Interviewer: The target is a winged helix-turn-helix transcriptional regulator from Alphaproteobacteria, possibly a single domain of it: MLDPTLAALSDPNRRAILARLAEGEATVAEIAAPLPISQPAVSHHLKVLEEAGLILRRVDGQRRPCRIAPDALAPLEAWITRLRSAMEHNYQHLDAILAEAPEGD

The starting design is a 79-residue minibinder: SNYEEEFKEKAKEILLEGGASEERAEKIAEKAAKIAKKGPENLAKALFPVIIATPNLDYEGIKKALESLFEIAMKMYNQ

A model of the two together, with the target as the first chain:
């Protein structure tokens, strides 16, 4: 099953955008300036990141700066929780199999 | 020897493969390992900087990187 957070992070341009935003908020123009992609391409990537909950936009007069969302780590935390649960389920399943194995019959 | 150092070494390897400089890879990996050591509730906070600093990894590379670091972290938490 494809994790939406991993899908959003799969693109190297989206990771570069996030790395820039980790240093501070920025507008589309500021993000695009050092990257080898157009402002429309950056804007599209920002929409994908926003839909994944990794960034937020705000209105500051005529500017629309983006920033890392306060809850950006929540999807990654959820993914980690699912992995831990799967590991615990596998151990419990193994224990159940061993308990069911007849030793005297 | 200790799982914090194992985590740091693996994170640095991932960062170098993913295109980070030696200096940046060392700095990010050391910080990530210290954050991960604080407990499982901090693991996402430790992993995120590693993920975003790896422009040369594709989706499968990111997935494998996360899984590798997760496995080491679980050893750290199960001591």
């Amino acid at each position: 099953m494809l994790d939406p957070t991993l899908a959003a992070l799969s693109d190297p341009n989206r990771r570069a955008i996030l790395a820039r935003l980790a240093e501070g908020e920025a507008t589309v123009a500021e993000i695009a300036a050092p990257l080898p992609i157009s402002q429309p391409a950056v804007s599209h990537h920002l929409k994908v990141l926003e839909e994944a909950g990794l960034i937020l936009r705000r209105v500051d007069g005529q500017r629309r700066p983006c920033r890392i969302a306060p809850d950006a780590l929540a999807p990654l935390e959820a993914w980690i929780t699912r992995l831990r649960s799967a590991m615990e389920h596998n151990y419990q399943h193994l224990d159940a199999i061993l308990a069911e194995a007849p030793e005297g019959d | 020897s200790n799982y914090e150092e194992e985590f740091k070494e693996k994170a640095k390897e991932i960062l170098l493969e993913g295109g980070a400089s030696e200096e940046r890879a060392e700095k990010i990996a050391e910080k990530a390992a210290k954050i991960a050591k604080k407990g499982p509730e901090n693991l996402a906070k430790a992993l995120f900087p590693v993920i975003i600093a790896t422009p040369n990894l594709d989706y499968e590379g990111i997935k494998k990187a996360l899984e590798s670091l997760f496995e080491i972290a679980m050893k750290m938490y199960n001591q």

How does it sit on the target?

Designer: Every structure and outcome here is computed, and none is measured. The binder's third and fourth helices cover a largely hydrophobic surface that includes the target's Leu6, Leu18, Leu73, Leu76, Trp79, Ile80 and Met87. In the loop between those helices, the backbones of binder Thr54, Pro55 and Leu57 hydrogen-bond to target Arg15.

Interviewer: Is the binder variant with P40D, G61D and S68T predicted to bind more strongly?

Designer: No, it appears to bind more weakly. Binder Pro40, in helix 3, originally rests against target Arg84, while binder Gly61 and Ser68 in helix 4 make no lasting contact. The variant cannot be placed reliably, so the contacts don't reveal which change hurts.

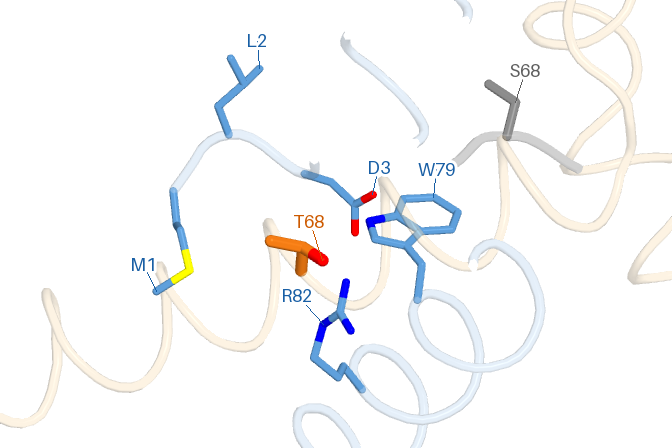
S68T overlaid on the earlier pose, with the old side chain gray, the new one orange, and target residues including Leu2, Trp79 and Arg82 blue. Each close-up shows one of several predicted models, with close polar atoms joined by dashes; the text follows the consensus of the predictions, so the two can differ.

Interviewer: Does a variant with I51T, I62V and L66A gain or lose affinity?

Designer: It loses predicted affinity. In helix 4, binder Ile62 normally meets target Arg15, and binder Leu66 meets target Leu6 and Trp79. Binder Ile51, in helix 3, only grazes the surface. No dependable pose emerges, but all three changes remove hydrophobic bulk, which may loosen the fit.

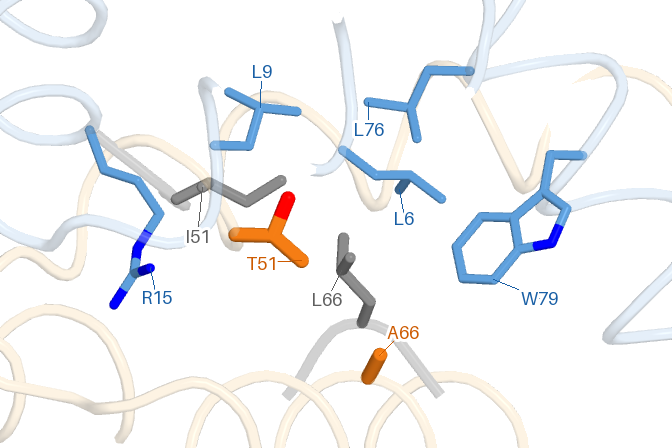
L66A and I51T near target Leu6, Leu9, Arg15, Leu76 and Trp79.

Interviewer: Should I expect I52F to boost binding?

Designer: No, expect a decline. Binder Ile52, late in helix 3, nestles against target Leu18 and Ala19. With phenylalanine the binder's placement is uncertain, perhaps because a rigid ring is too large for that spot.

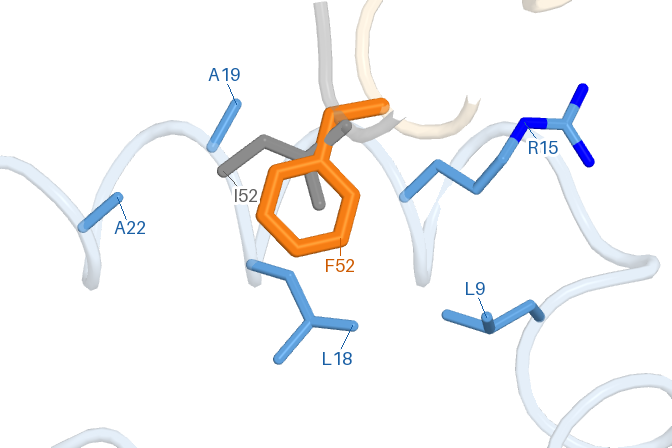
I52F beside target Arg15, Leu18, Ala19 and Ala22.

Interviewer: Is L43F with F48W predicted to bind more tightly?

Designer: No, binding looks weaker. Binder Leu43 and Phe48, both in helix 3, lie against target Ile80 and Leu73 respectively. Enlarging both leaves no trustworthy pose. Crowding is plausible, though I can't assign it to either change.

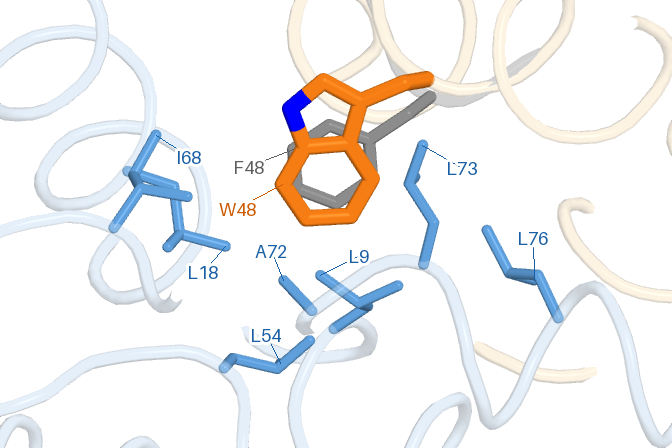
F48W among target Leu9, Leu18, Leu54, Leu73 and Leu76.

Interviewer: Does A44W gain or lose affinity?

Designer: It is predicted to lose affinity. Binder Ala44 tucks its methyl group against target Leu76 and Glu77. The tryptophan variant has no clear docking position, and I suspect the helices approach too closely here to admit an indole ring.

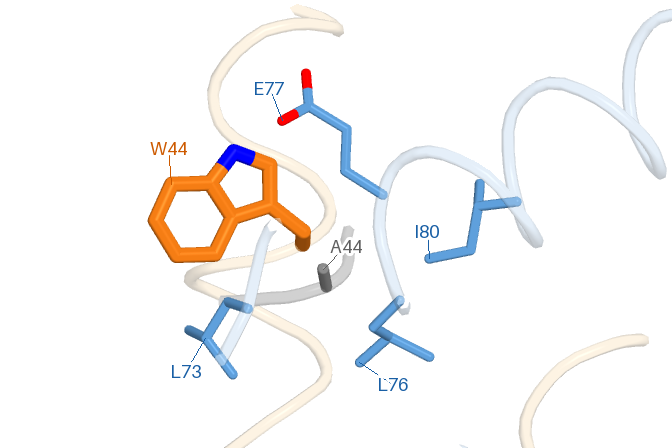
A44W facing target Leu73, Leu76, Glu77 and Ile80.

Interviewer: Should I expect a boost from R24E?

Designer: Yes, a boost is likely. Binder Arg24, in helix 2, brushes target Ala19, whereas glutamate makes no steady contact, and binder Leu66 loses its packing against target Leu6. Those contacts don't explain the gain, though the charge reversal might help at longer range. This becomes the working design.

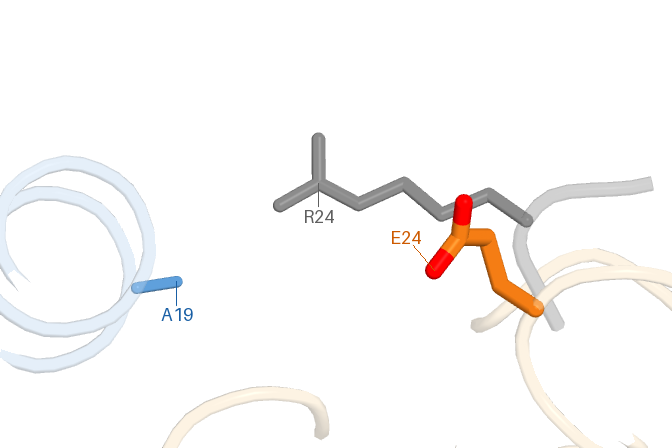
R24E with target Ala19.

Interviewer: Is a variant adding I51V, L57R and I62S predicted to bind more strongly?

Designer: No, it appears far weaker. All three original binder residues touch target Arg15, with Leu57 bonding through its backbone. The variant has no reliable pose. Adding positive charge near that arginine while trimming its hydrophobic neighbors could be responsible.

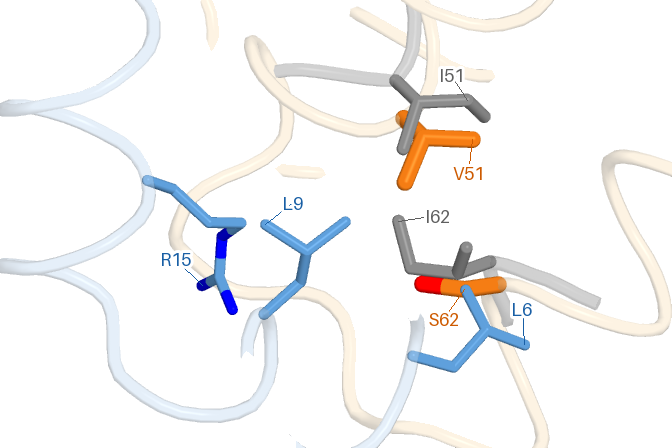
I51V and I62S near target Leu6, Leu9 and Arg15.

Interviewer: Does I51K with Y59G gain or lose affinity against the working design?

Designer: It loses a great deal of predicted affinity. Binder Ile51 skims target Leu9 and Arg15, and binder Tyr59, in helix 4, covers target Leu2, Leu6 and Ser10. The new contacts are uncertain, but lysine may bury a charge, while glycine removes the ring and could destabilize the helix.

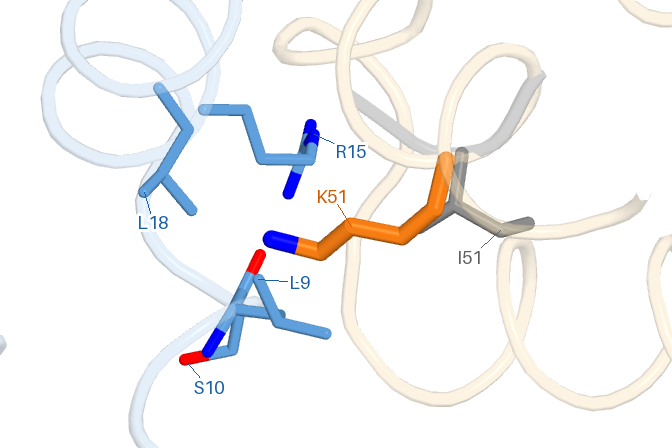
I51K overlaid on the earlier pose, beside target Leu9, Ser10, Arg15 and Leu18.

Interviewer: Should I expect N42K with T54V to improve binding?

Designer: No, expect about the same. Binder position 42, in helix 3, has no steady contact either way. Binder Val54 keeps threonine's hydrogen bond to target Arg15, understandably, since the backbone makes it. Neither change is kept.

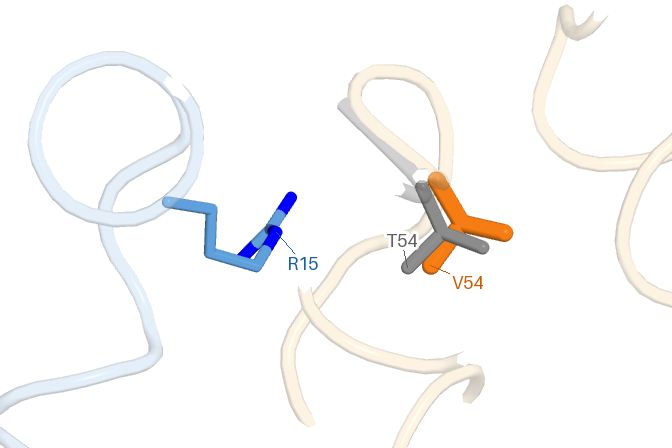
T54V beside target Arg15.

Interviewer: Is N56G predicted to bind more strongly?

Designer: No, it appears comparable. Either residue at this binder loop position only grazes target Arg15, so the side chain seems dispensable. Binder Leu47 and Tyr59 lose their respective contacts with target Ile80 and Leu2, without evident cost. The working design keeps asparagine.

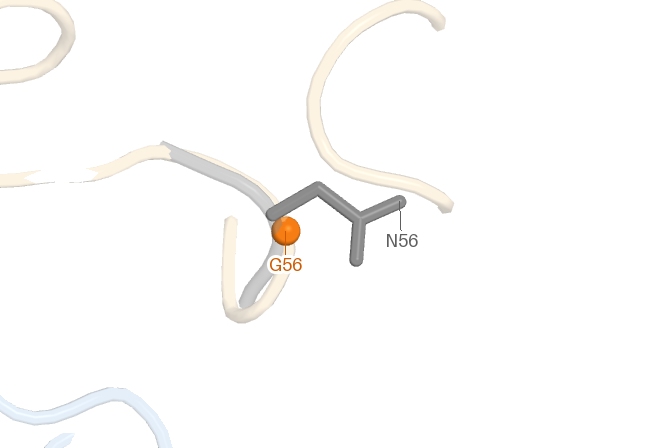
N56G, with no target residue close enough to be drawn.

Interviewer: Does I51W gain or lose affinity?

Designer: It loses heavily in the prediction. Binder Ile51 touches target Leu9 and Arg15 only lightly, yet tryptophan there leaves no convincing pose. Light contact apparently need not mean spare room.

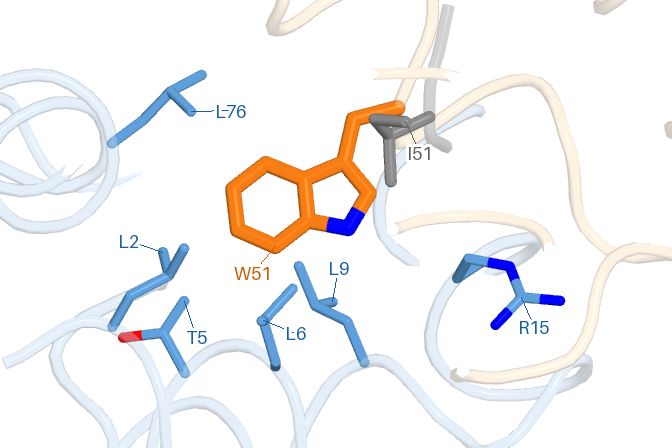
I51W among target Leu6, Leu9, Arg15 and Leu76.

Interviewer: Should I expect P40I with A53Y to boost binding?

Designer: Yes, a boost is likely. Binder Pro40 by now only brushes target Arg84, whereas isoleucine presses against it and target Ile80. At the other end of helix 3, binder Tyr53 reaches target Ala19, where alanine had no steady contact. Either added surface could help, although binder Phe70 loses touch with target Ile80. Both changes carry forward.

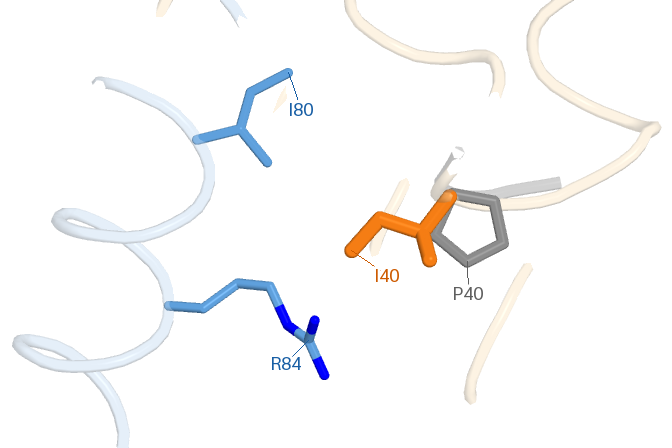
P40I beside target Ile80 and Arg84.

Interviewer: Is the Y53R, T54V and I62R variant predicted to bind more strongly?

Designer: No, it appears much weaker. Binder Arg53 gives up the contact with target Ala19, and binder Arg62 replaces packing against target Arg15 with a like charge beside it. Binder residues 54 and 57 lose their backbone bonds to that arginine, despite new packing along helix 3. Repulsion is a reasonable suspect, since T54V is tolerated alongside N42K.

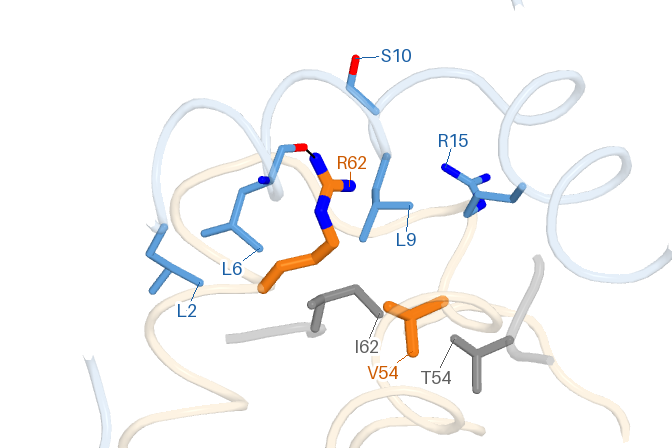
I62R and T54V near target Leu6, Leu9, Ser10 and Arg15.

Interviewer: Does F70M gain or lose affinity?

Designer: It loses computed affinity. Binder Phe70, in helix 4, sits against target Leu83, Arg84 and Met87. Methionine keeps these and adds target Ile80, which binder Ile40 lets go. The contacts alone don't explain the loss; a rigid ring may fill the site better than a flexible chain.

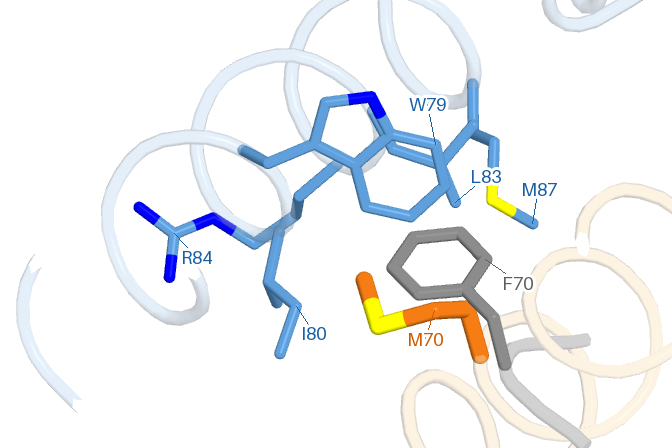
F70M among target Ile80, Leu83, Arg84 and Met87.

Interviewer: Should I expect a boost from L43V with P55W?

Designer: No, expect a steep decline. Binder Val43 still meets target Ile80, as leucine does, but binder Ile40 loses it. Binder Trp55 trades proline's light touch on target Pro12 and Arg15 for packing against target Ala16 and Ala19. Lost loop rigidity or the shorter valine may outweigh that new surface.

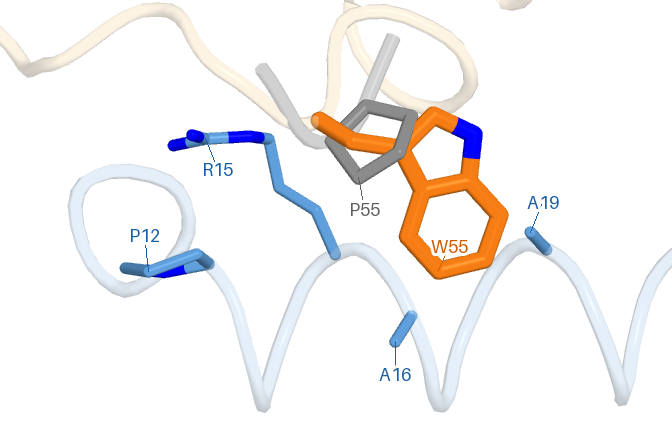
P55W near target Pro12, Arg15, Ala16 and Ala19.

Interviewer: Is the K34E, L47M and E71F variant predicted to bind more strongly?

Designer: Yes, it appears far stronger. In helix 3, binder Met47 meets target Leu76 where leucine met target Ile80. In helix 4, binder Phe71 reaches target Met87, a good partner for an aromatic ring and one glutamate leaves unused. Binder position 34, in helix 2, stays out of contact. Binder Ala44 and Phe48 gain packing, and binder Pro55 regains its bond to target Arg15 as binder Ile62 leaves that arginine. Better hydrophobic fit is plausible, but the credit can't be divided. All three join the working design.

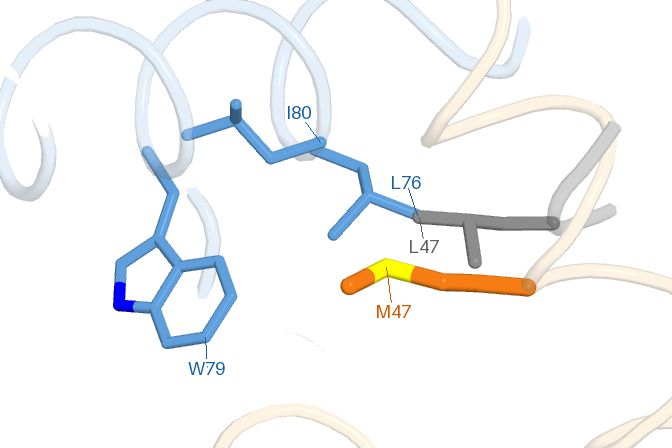
L47M beside target Leu76, Trp79 and Ile80.

Interviewer: Does L57E gain or lose affinity?

Designer: It suffers a large predicted loss. The binder shifts, its residues 55 and 57 lose their backbone bonds to target Arg15, and helix 3 sheds some packing. Glutamate might seem a natural partner for arginine, yet it only grazes it. Leucine probably helps hold the loop in its bonding shape.

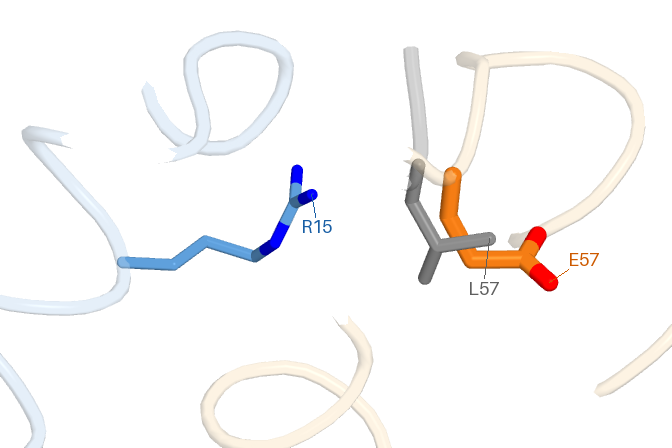
L57E with target Arg15.

Interviewer: Should I expect P49L with K63I to boost binding?

Designer: Yes, a gain is likely. Binder Lys63, in helix 4, skims target Leu6, while isoleucine settles against it and target Glu103. Binder position 49 has no steady contact before or after, though removing proline could regularize helix 3. Along that helix, binder Phe48 gains target Leu18, and binder Tyr53 hydrogen-bonds to the backbone of target Ala19. Either change may contribute, and both are kept.

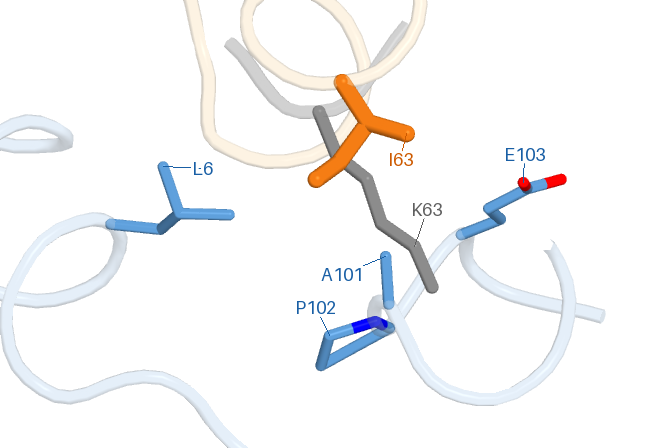
K63I near target Leu6, Pro102 and Glu103.

Interviewer: Is the K45L, F48P and L57F variant predicted to bind more strongly?

Designer: No, it appears far weaker. Binder Lys45 only brushes target Leu73, but binder Phe48 bridges target Leu18 and Leu73, and binder Leu57 bonds to target Arg15. The variant can't be positioned with confidence. Proline removes the ring and may kink helix 3, while the new phenylalanine could distort the loop.

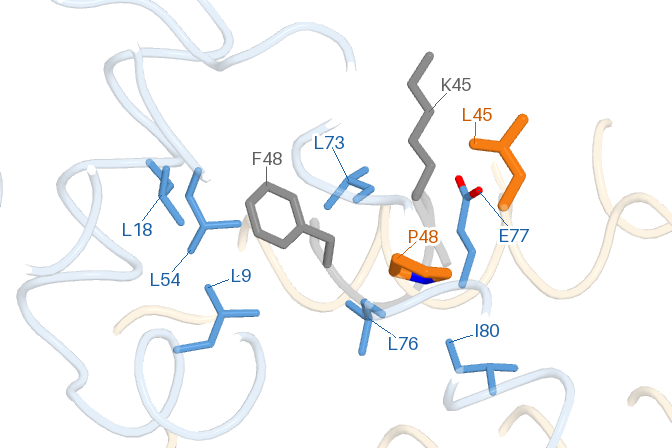
F48P and K45L near target Leu18, Leu73, Leu76 and Glu77.

Interviewer: Which design comes out best overall?

Designer: The one carrying R24E, K34E, P40I, L47M, P49L, A53Y, K63I and E71F. Its interface is confidently modelled, and it is predicted to bind far better than the start: SNYEEEFKEKAKEILLEGGASEEEAEKIAEKAAEIAKKGIENLAKAMFLVIIYTPNLDYEGIIKALESLFFIAMKMYNQ

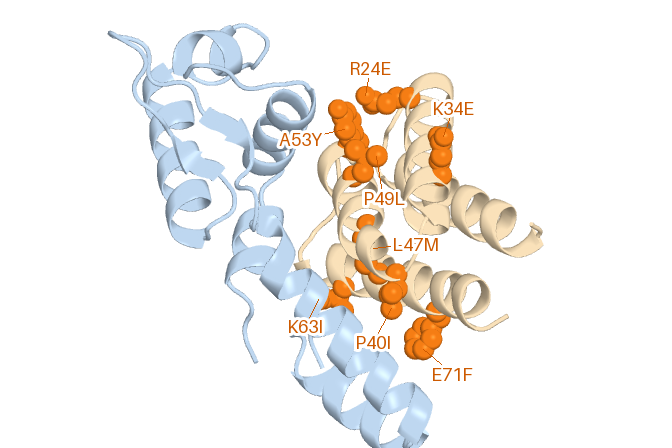
The whole final complex, with the target pale blue, the binder pale orange, and side chains that differ from the start as orange spheres.

Interviewer: What does this target want from a binder?

Designer: The predictions favor two hydrophobic helix faces joined by a loop whose backbone, at binder positions 54, 55 and 57, hydrogen-bonds to target Arg15. Leucine suits 57 and proline probably suits 55, while 54 and 56 tolerate the changes tried.

On the binder's helix 3, they favor a small Ala44, aliphatic Leu43, Ile51 and Ile52, and aromatic Phe48. On helix 4, they favor rings at Tyr59 and Phe70, with hydrophobic Ile62, Leu66 and Met74. Gains accompany added or rearranged packing from binder Ile40, Met47, Tyr53, Ile63 and Phe71, though none is tested alone. Glutamate at binder position 24 is favored for unclear reasons.

They argue against large rings at binder positions 44, 51 and 52, methionine at 70 and charge at 57. Less certainly, because the evidence comes from combined changes, they also disfavor positive charge beside target Arg15, proline at binder position 48, and shrinking the side chains that cover the target's hydrophobic surface.